Point mutations in an antibody Fv against a DUF6194 protein

The target is a DUF6194 domain-containing protein from Actinomycetes: MTMAEITGFVADLDGVLTVRPGPDDGSPEISWGDTYFFYAPDGAVPTATQPFATLVTKNHPGDELSRLDRPDTFRLNVGAGRDAFAAATGRAPREAVPDDDTTDPGAVDTLIAHPVYGSLGWLAVVDPGPRTERAVRELLRTAHHLARARHERRAHTAPSGVITDR

The starting Fv: VH: EVQLVQSGAEVKKPGSSVKVSCKASGGTFKNMAISWVRQAPGQGLEWMGAIAPGDWLTNYAQKFQGRVTITADESTSTAYMELSSLRSEDTAVYYCARGREPSPLLEYWGQGTLVTVSS VL: NFMLTQPHSVSESPGKTVTISCTRSSGSIKLASVQWYQQRPGSAPTTVIYEANKRASGVPDRFSGSIDSSSNSASLTISGLKTEDEADYYCQSTEIGYLDFVFGGGTKLTVL

Structure prediction before any mutation:
Amino acid sequence: MTMAEITGFVADLDGVLTVRPGPDDGSPEISWGDTYFFYAPDGAVPTATQPFATLVTKNHPGDELSRLDRPDTFRLNVGAGRDAFAAATGRAPREAVPDDDTTDPGAVDTLIAHPVYGSLGWLAVVDPGPRTERAVRELLRTAHHLARARHERRAHTAPSGVITDR
Amino acid sequence: EVQLVQSGAEVKKPGSSVKVSCKASGGTFKNMAISWVRQAPGQGLEWMGAIAPGDWLTNYAQKFQGRVTITADESTSTAYMELSSLRSEDTAVYYCARGREPSPLLEYWGQGTLVTVSS
Amino acid sequence: NFMLTQPHSVSESPGKTVTISCTRSSGSIKLASVQWYQQRPGSAPTTVIYEANKRASGVPDRFSGSIDSSSNSASLTISGLKTEDEADYYCQSTEIGYLDFVFGGGTKLTVL
Repeated sequence: MTMAEITGFVADLDGVLTVRPGPDDGSPEISWGDTYFFYAPDGAVPTATQPFATLVTKNHPGDELSRLDRPDTFRLNVGAGRDAFAAATGRAPREAVPDDDTTDPGAVDTLIAHPVYGSLGWLAVVDPGPRTERAVRELLRTAHHLARARHERRAHTAPSGVITDR
Repeated sequence: EVQLVQSGAEVKKPGSSVKVSCKASGGTFKNMAISWVRQAPGQGLEWMGAIAPGDWLTNYAQKFQGRVTITADESTSTAYMELSSLRSEDTAVYYCARGREPSPLLEYWGQGTLVTVSS
Repeated sequence: NFMLTQPHSVSESPGKTVTISCTRSSGSIKLASVQWYQQRPGSAPTTVIYEANKRASGVPDRFSGSIDSSSNSASLTISGLKTEDEADYYCQSTEIGYLDFVFGGGTKLTVL
């Protein structure tokens, strides 16, 4: 799957806001070409929530094991929750990685725990292809569903006093 | 009316471990994210890590990876931070602080727990 | 990860205006949100500004926050400075999309 195909798929999901940092918005150059997918049905970039999926196109400080500086290489990151993480990896997000795990974080078309944020339940695929396409679509739908559910719970929760200034 | 109440001050010897508790009230514990932040005497705030108990998620600052373990007990609405292989540089006030998933704001803070590491 | 850089100290007279800066080394400060905390001696930090420019409950309107996207920085501005504002001030931000937080080094505000 290309980045354009992934973006199109996610944009067709209900209430998705797609954000692409660029030179005109004051973003640092290292983030240019990255894509952030939010559940934001009002169309405003949410500062109280996080994206449910991202596309990254280069190494970031502290996140270099996927070797994204290779030509035409990107990584899809998906926050699809504990159950999806366990189904994909065979372990809970907070469990230690087995000593015999030989997973290459830079291997293409391979569903892995996110190399840095696996403990947060994030999964990743470098250059998704035929082996991971079905899983990627399912994970994106799951992550979107969870993001929507979090948004709806927040709308029904009595104010804590911080989100709505009084 | 969220409150975070921490365990009392501790004096520890170098090489030992400390486990600080943080009991949360006023809210749904499994929807919380509990961070641990320390402050050495005369120094700034330093984020150590966090747990989101309802999602079974943890994350640690790289500086503390391998020495810190953050856990939670949903039945008592209590989070724990354990720091091992203590050194004199670990003398600090340790705070727990609550955010909401996935908010980046540390909205409520515990009173702090002084841990003194001395021989 | 990234760093948040604050001046070590600032000082100003009562009634004047002070601005405390917070510069982010990588990643968009605008997209990651910024919080400001006040800490008085012997006390836990308390929230002053959240989400870059929103005041926490009970914070006077003489406290304000802003973003300068071109310098990738945030500012806390305190007008009508009072002696009770003397405290340490910390900015805080996150890696976008993750529970991974960073504090600035802190700024000691002295009211002369």

Binder residues are marked HC (heavy chain) or LC (light chain), and all others belong to the target. Numbering runs sequentially along each chain, with no antibody scheme. All structures here are models, and every binding effect is computed from them, not measured.

The site is mostly loops. At the start, LC CDR3 lies against target Tyr36, Gln50, Pro51, His114, Tyr117, Leu120 and Trp122. HC CDR2 covers target Arg82, Pro93, Arg94, Ser119 and Leu120, while HC CDR3 sits between the target's Thr49 loop and the helix carrying Arg150, Arg153 and Arg154. Each mutant is built on the running best, initially this Fv.

1. Relative to the running best, HC P102F is predicted to bind worse. The CDR3 proline rests against target Thr49 and Gln50, whereas the mutant cannot be placed reliably. Losing proline's backbone constraint may unsettle the loop in this background. The mutation is dropped.

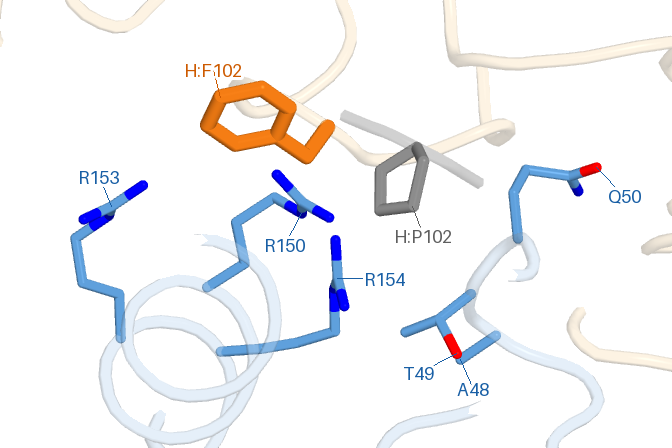
HC P102F, old side chain in gray and new in orange, with target Thr49, Gln50, Arg150 and their neighbors in blue. Only one of the repeated predictions is pictured each time, with dashes for its possible hydrogen bonds; the text follows the consensus of the predictions, so the two can differ.

2. HC W56G with HC N59S is evaluated for its effect on binding, and the predicted call is strongly unfavorable. In CDR2, HC Trp56 lies against target Arg82 and Arg94, and HC Asn59 against Leu120. The mutant yields no trustworthy complex. Aromatic rings make good partners for arginine, so removing the indole is a plausible cost, but the two mutations cannot be separated. Neither is kept.

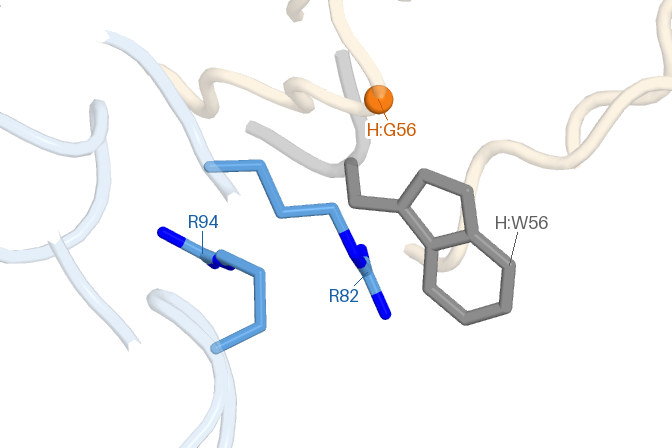
HC W56G beside target Arg82 and Arg94.

3. HC L105I with LC Y50L — predicted call: much worse. Framework residue LC Tyr50 contacts target Ile163, while HC Leu105 in CDR3 has no consistent target partner. The mutant's placement is uncertain, so either the lost aromatic surface or a beta-branched residue in the loop could be responsible. The starting Fv remains the running best.

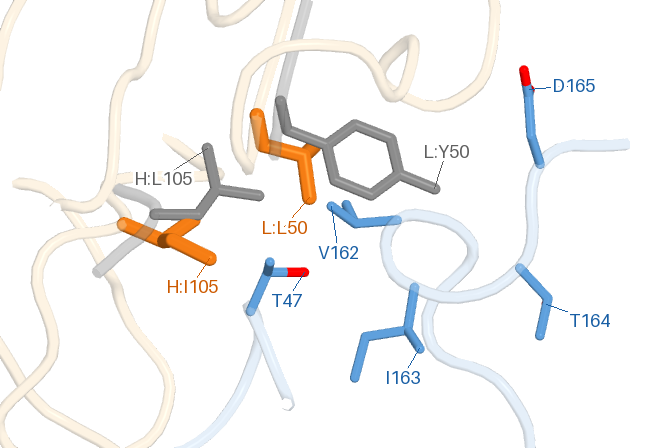
LC Y50L and HC L105I laid onto the earlier pose, near target Thr47, Val162, Ile163 and Thr164.

4. Applied to this binder, LC S26R is predicted to be highly detrimental to binding. The CDR1 serine only grazes target Pro61, and no dependable arrangement emerges with arginine. So faint a contact explains little, though a long, charged side chain may not fit here. Serine stays.

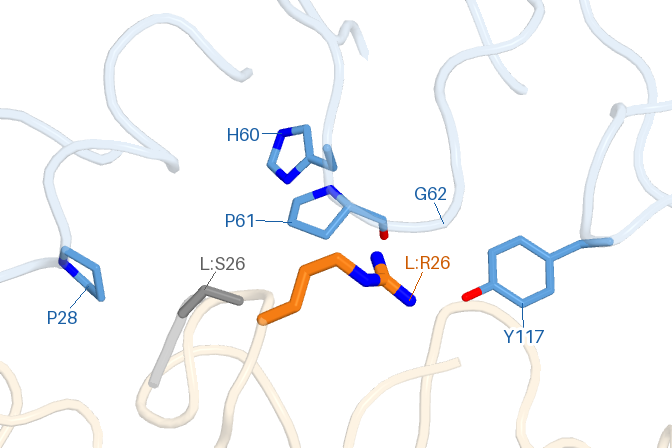
LC S26R with target Pro28, His60, Pro61, Gly62 and Tyr117.

5. If HC M32Y and HC P102F are introduced, the predicted verdict is a large improvement. HC Phe102 meets target Arg150, where proline met Thr49 and Gln50. HC position 32, in CDR1, has no persistent target contact before or after. Elsewhere, LC Ser33 gains a hydrogen bond to the target Thr47 backbone, and LC Tyr50 leaves target Ile163. Since HC P102F alone is predicted to do worse in mutant 1, the tyrosine makes the difference, perhaps by supporting the altered CDR3. Whether it would help alone is untested. Both mutations carry forward.

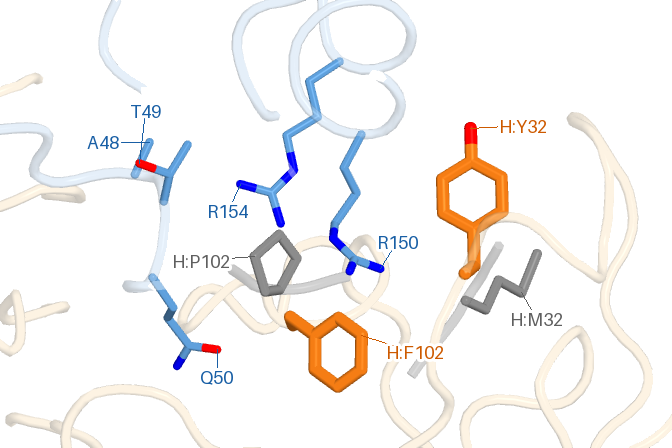
HC P102F and HC M32Y with target Ala48, Thr49, Gln50, Arg150 and Arg154.

6. With HC A52I, the binder is expected to bind the target much more avidly. Neither alanine nor isoleucine at this CDR2 position holds a target contact. However, HC Asp55 gains a salt bridge to target Arg82 and HC Asn31 reaches Arg153, while LC Tyr98 loses target Leu120. The larger side chain may fill space within the binder and position CDR2 for that charge pair. This becomes the running best.

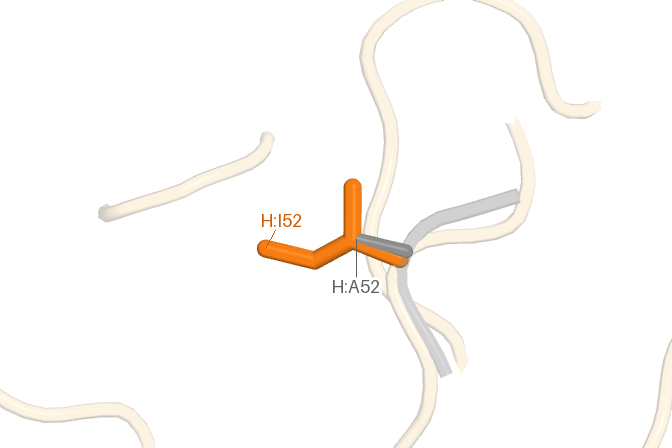
HC A52I, with no target residue near enough to draw.

7. Relative to the running best, HC E107N with LC Y98W is predicted to bind much worse. In the CDR3 loops, HC position 107 trades target Ile163 for Pro159, and LC Trp98 retains target Tyr117 and Trp122 but lacks tyrosine's hydrogen bond to His114. The Fv shifts, gaining contacts at target Gly161 and Arg166 while losing others, including those at Arg153 and Pro28. This pair alone cannot apportion the blame, and both mutations are discarded.

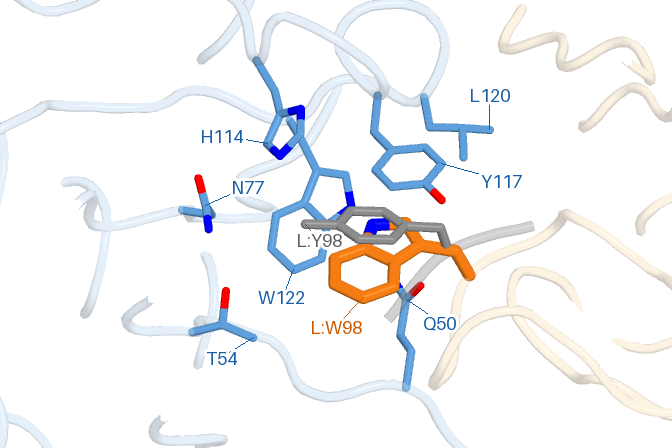
LC Y98W among target His114, Tyr117, Leu120 and Trp122.

8. For HC L57A, the computed call on binding is unfavorable. The CDR2 leucine spans target Pro93 and Leu120, but alanine reaches only Leu120. HC Trp56 picks up contacts with target Arg82, Ala92 and Arg94, yet HC Asp55 loses its salt bridge and HC Asn31 leaves target Arg153. The rearrangement apparently cannot replace the lost hydrophobic cover and charge pairing. Leucine stays.

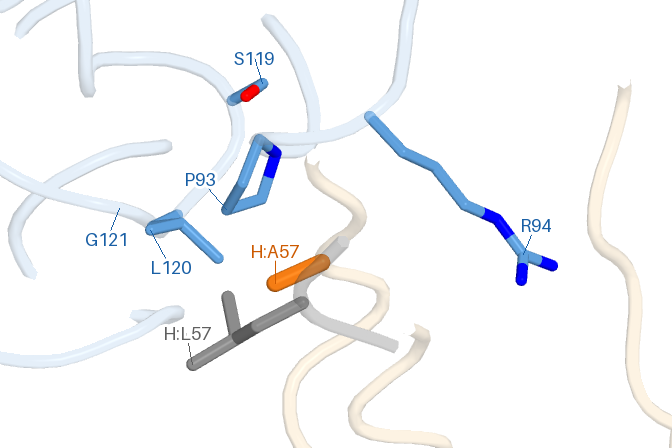
HC L57A with target Pro93, Arg94, Ser119 and Leu120.

9. LC E95W — predicted call: much worse. The CDR3 glutamate brushes target Gln50 and Tyr117, and tryptophan brushes only Gln50. The Fv moves, adding contacts at target Thr47 and Ala48 but breaking the HC Asp55 salt bridge and separating HC Asn59 from target Tyr117. The extra bulk may therefore act indirectly, by changing how the Fv sits. It is not kept.

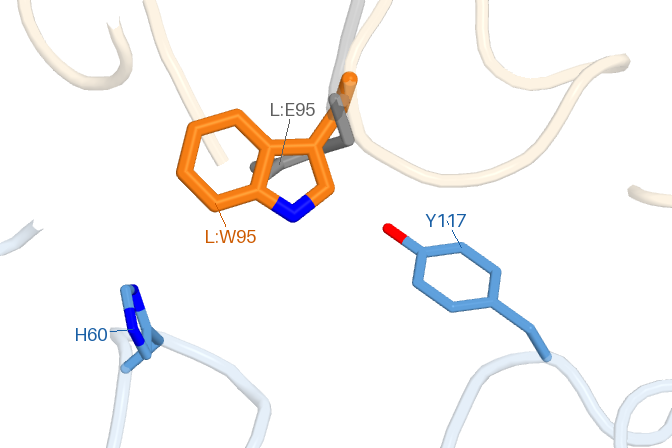
LC E95W near target His60 and Tyr117.

10. Applied together, HC N59M and HC E107Y are predicted to be very detrimental to binding. In the running best, HC Asn59 touches target Tyr117 and Leu120, and HC Glu107 touches Ile163. More hydrophobic residues might seem suited to those partners, but the mutant has no reliable model, leaving the cause unresolved. Neither carries forward.

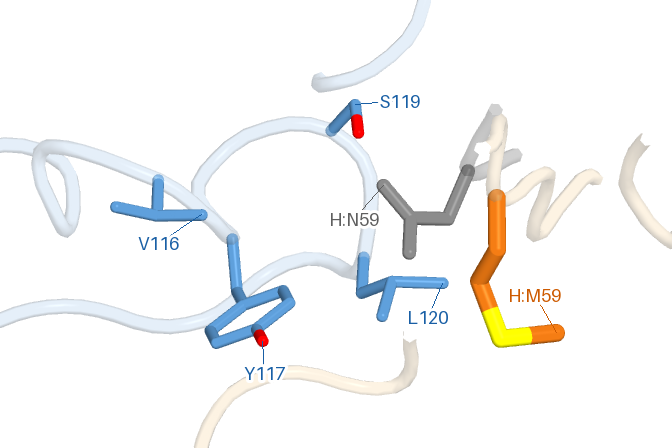
HC N59M laid onto the earlier pose, with target Val116, Tyr117, Ser119 and Leu120.

11. If HC P104R is introduced, the expected verdict for binding is improvement. The CDR3 proline merely skims target Thr47, Ala48 and Gln50. Arginine lies against Thr47 and hydrogen-bonds to the Thr49 backbone, although HC Asn31 loses target Arg153. A long hydrogen-bond donor plausibly suits this loop's available carbonyls. The mutation joins the running best.

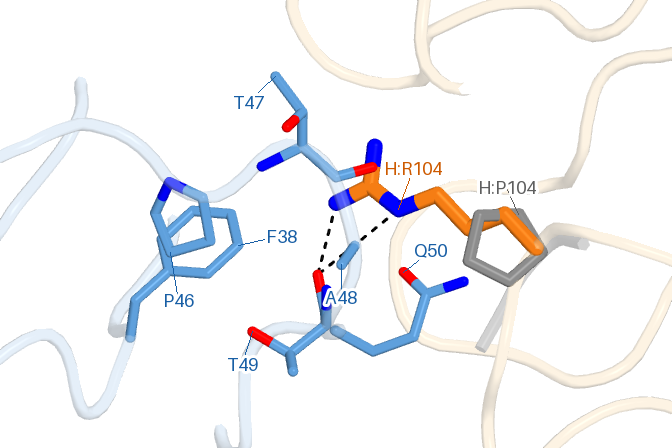
HC P104R beside target Thr47, Ala48, Thr49 and Gln50.

12. With LC Y98W alone, the binder is predicted to bind far less avidly. Tryptophan contacts target His114, Tyr117 and Trp122, and its backbone bonds to Gln50, but the hydrogen bond to His114 again disappears. Farther away, HC Tyr108 and LC Ser57 lose target Val162, while LC Ser33 gains contact with target Thr47. Aromatic bulk seems a poor substitute for the tyrosine hydroxyl. Tyrosine stays.

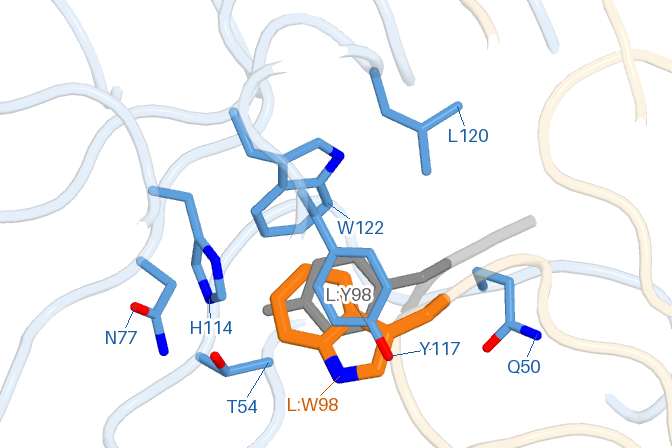
LC Y98W with target Gln50, His114, Tyr117 and Trp122.

13. Relative to the running best, HC N31Y with LC G97S is expected to bind about the same. HC Tyr31 settles against target Arg153, which asparagine only grazes. LC Ser97 contacts target Pro51 in place of glycine's backbone hydrogen bond to Gln50. HC Arg104 moves from target Thr47 to Ala48, HC Leu105 loses Ile163, and LC Leu31 loses Phe38. Gains and losses may cancel, and the running best is unchanged.

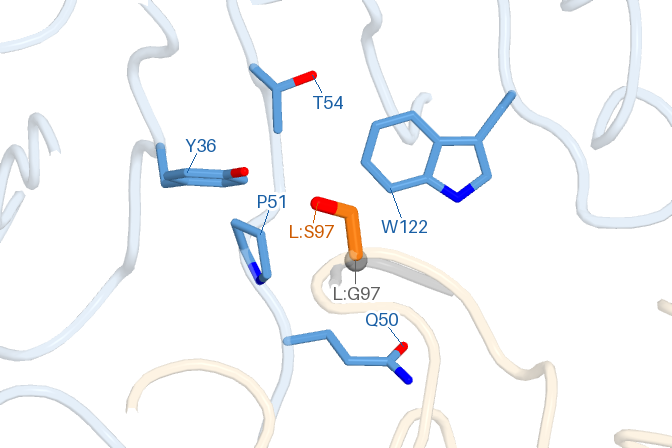
LC G97S among target Tyr36, Gln50, Pro51 and Trp122.

14. HC E101M is evaluated for binding, and the predicted call is strongly unfavorable. The CDR3 glutamate lies against target Arg150 and forms a salt bridge with Arg153. The mutant cannot be positioned with confidence, but methionine is similar in length and uncharged, so losing an acid beside this basic helix is the likely cost. Glutamate stays.

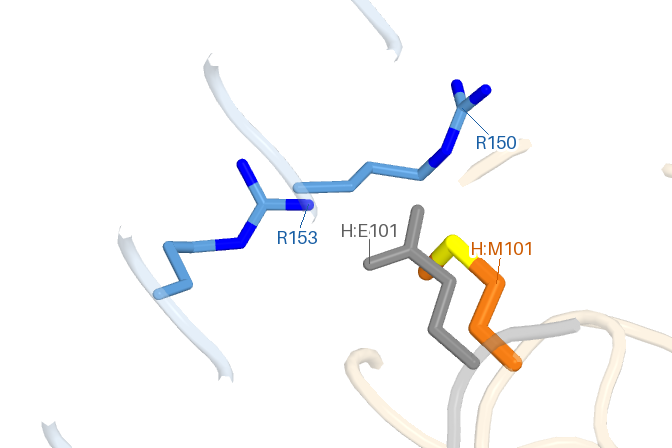
HC E101M beside target Arg150 and Arg153.

15. LC Y98Q — predicted call: much worse. Glutamine gives up the hydrogen bond to target His114 and the contacts with Tyr117 and Trp122, making only a backbone bond to Gln50. The Fv shifts, with HC CDR3 gaining bonds to target Ala48 as LC Leu31 leaves target Tyr36 and Phe38. Taken with the tryptophan result, this suggests the pocket wants both ring and hydroxyl. The mutation is dropped.

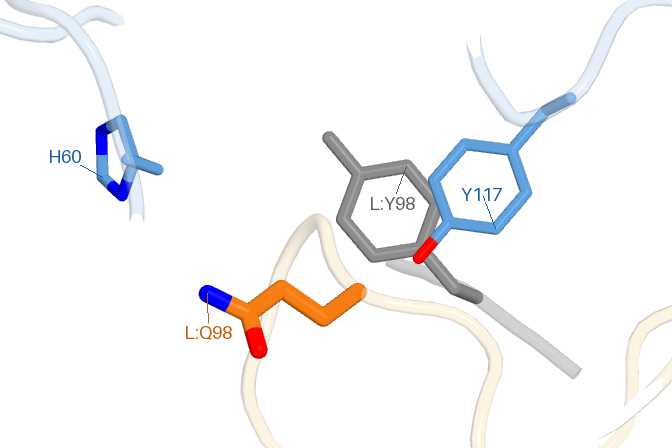
LC Y98Q, with the old binder laid onto the new pose, near target His60 and Tyr117.

The overall best is mutant 11, carrying HC M32Y, A52I, P102F and P104R. Its interface is modelled confidently, and it is predicted to bind far better than the start: VH: EVQLVQSGAEVKKPGSSVKVSCKASGGTFKNYAISWVRQAPGQGLEWMGAIIPGDWLTNYAQKFQGRVTITADESTSTAYMELSSLRSEDTAVYYCARGREFSRLLEYWGQGTLVTVSS VL: NFMLTQPHSVSESPGKTVTISCTRSSGSIKLASVQWYQQRPGSAPTTVIYEANKRASGVPDRFSGSIDSSSNSASLTISGLKTEDEADYYCQSTEIGYLDFVFGGGTKLTVL

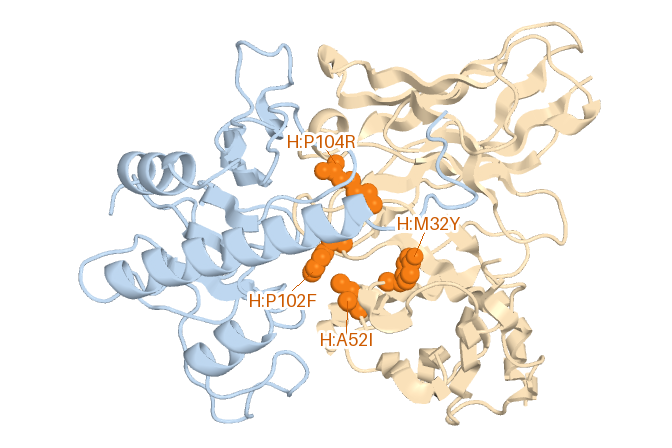
The whole final complex, target in pale blue and binder in pale orange, with side chains that differ from the start as orange spheres.

For this target, the predictions favor tyrosine at LC 98 against target His114, Tyr117 and Trp122, and leucine at HC 57 across Pro93 and Leu120. They favor acids at HC 55 and HC 101, facing target Arg82 and Arg153 respectively, and arginine at HC 104 reaching the Thr49 backbone. Residues without direct contacts matter too: isoleucine at HC 52 is favored, and phenylalanine at HC 102 fares well only alongside HC Tyr32. In the final model, HC CDR3 and the region around LC CDR2 also hold the target's tail from Ser160 to Thr164.

The predictions argue against arginine at LC 26, tryptophan at LC 95, shortening HC Leu57, neutralizing HC Glu101, and replacing LC Tyr98 with a merely aromatic or merely polar residue. HC Trp56, Asn59, Leu105 and Glu107, along with LC Tyr50, are also best left alone, though that evidence comes only from paired mutations.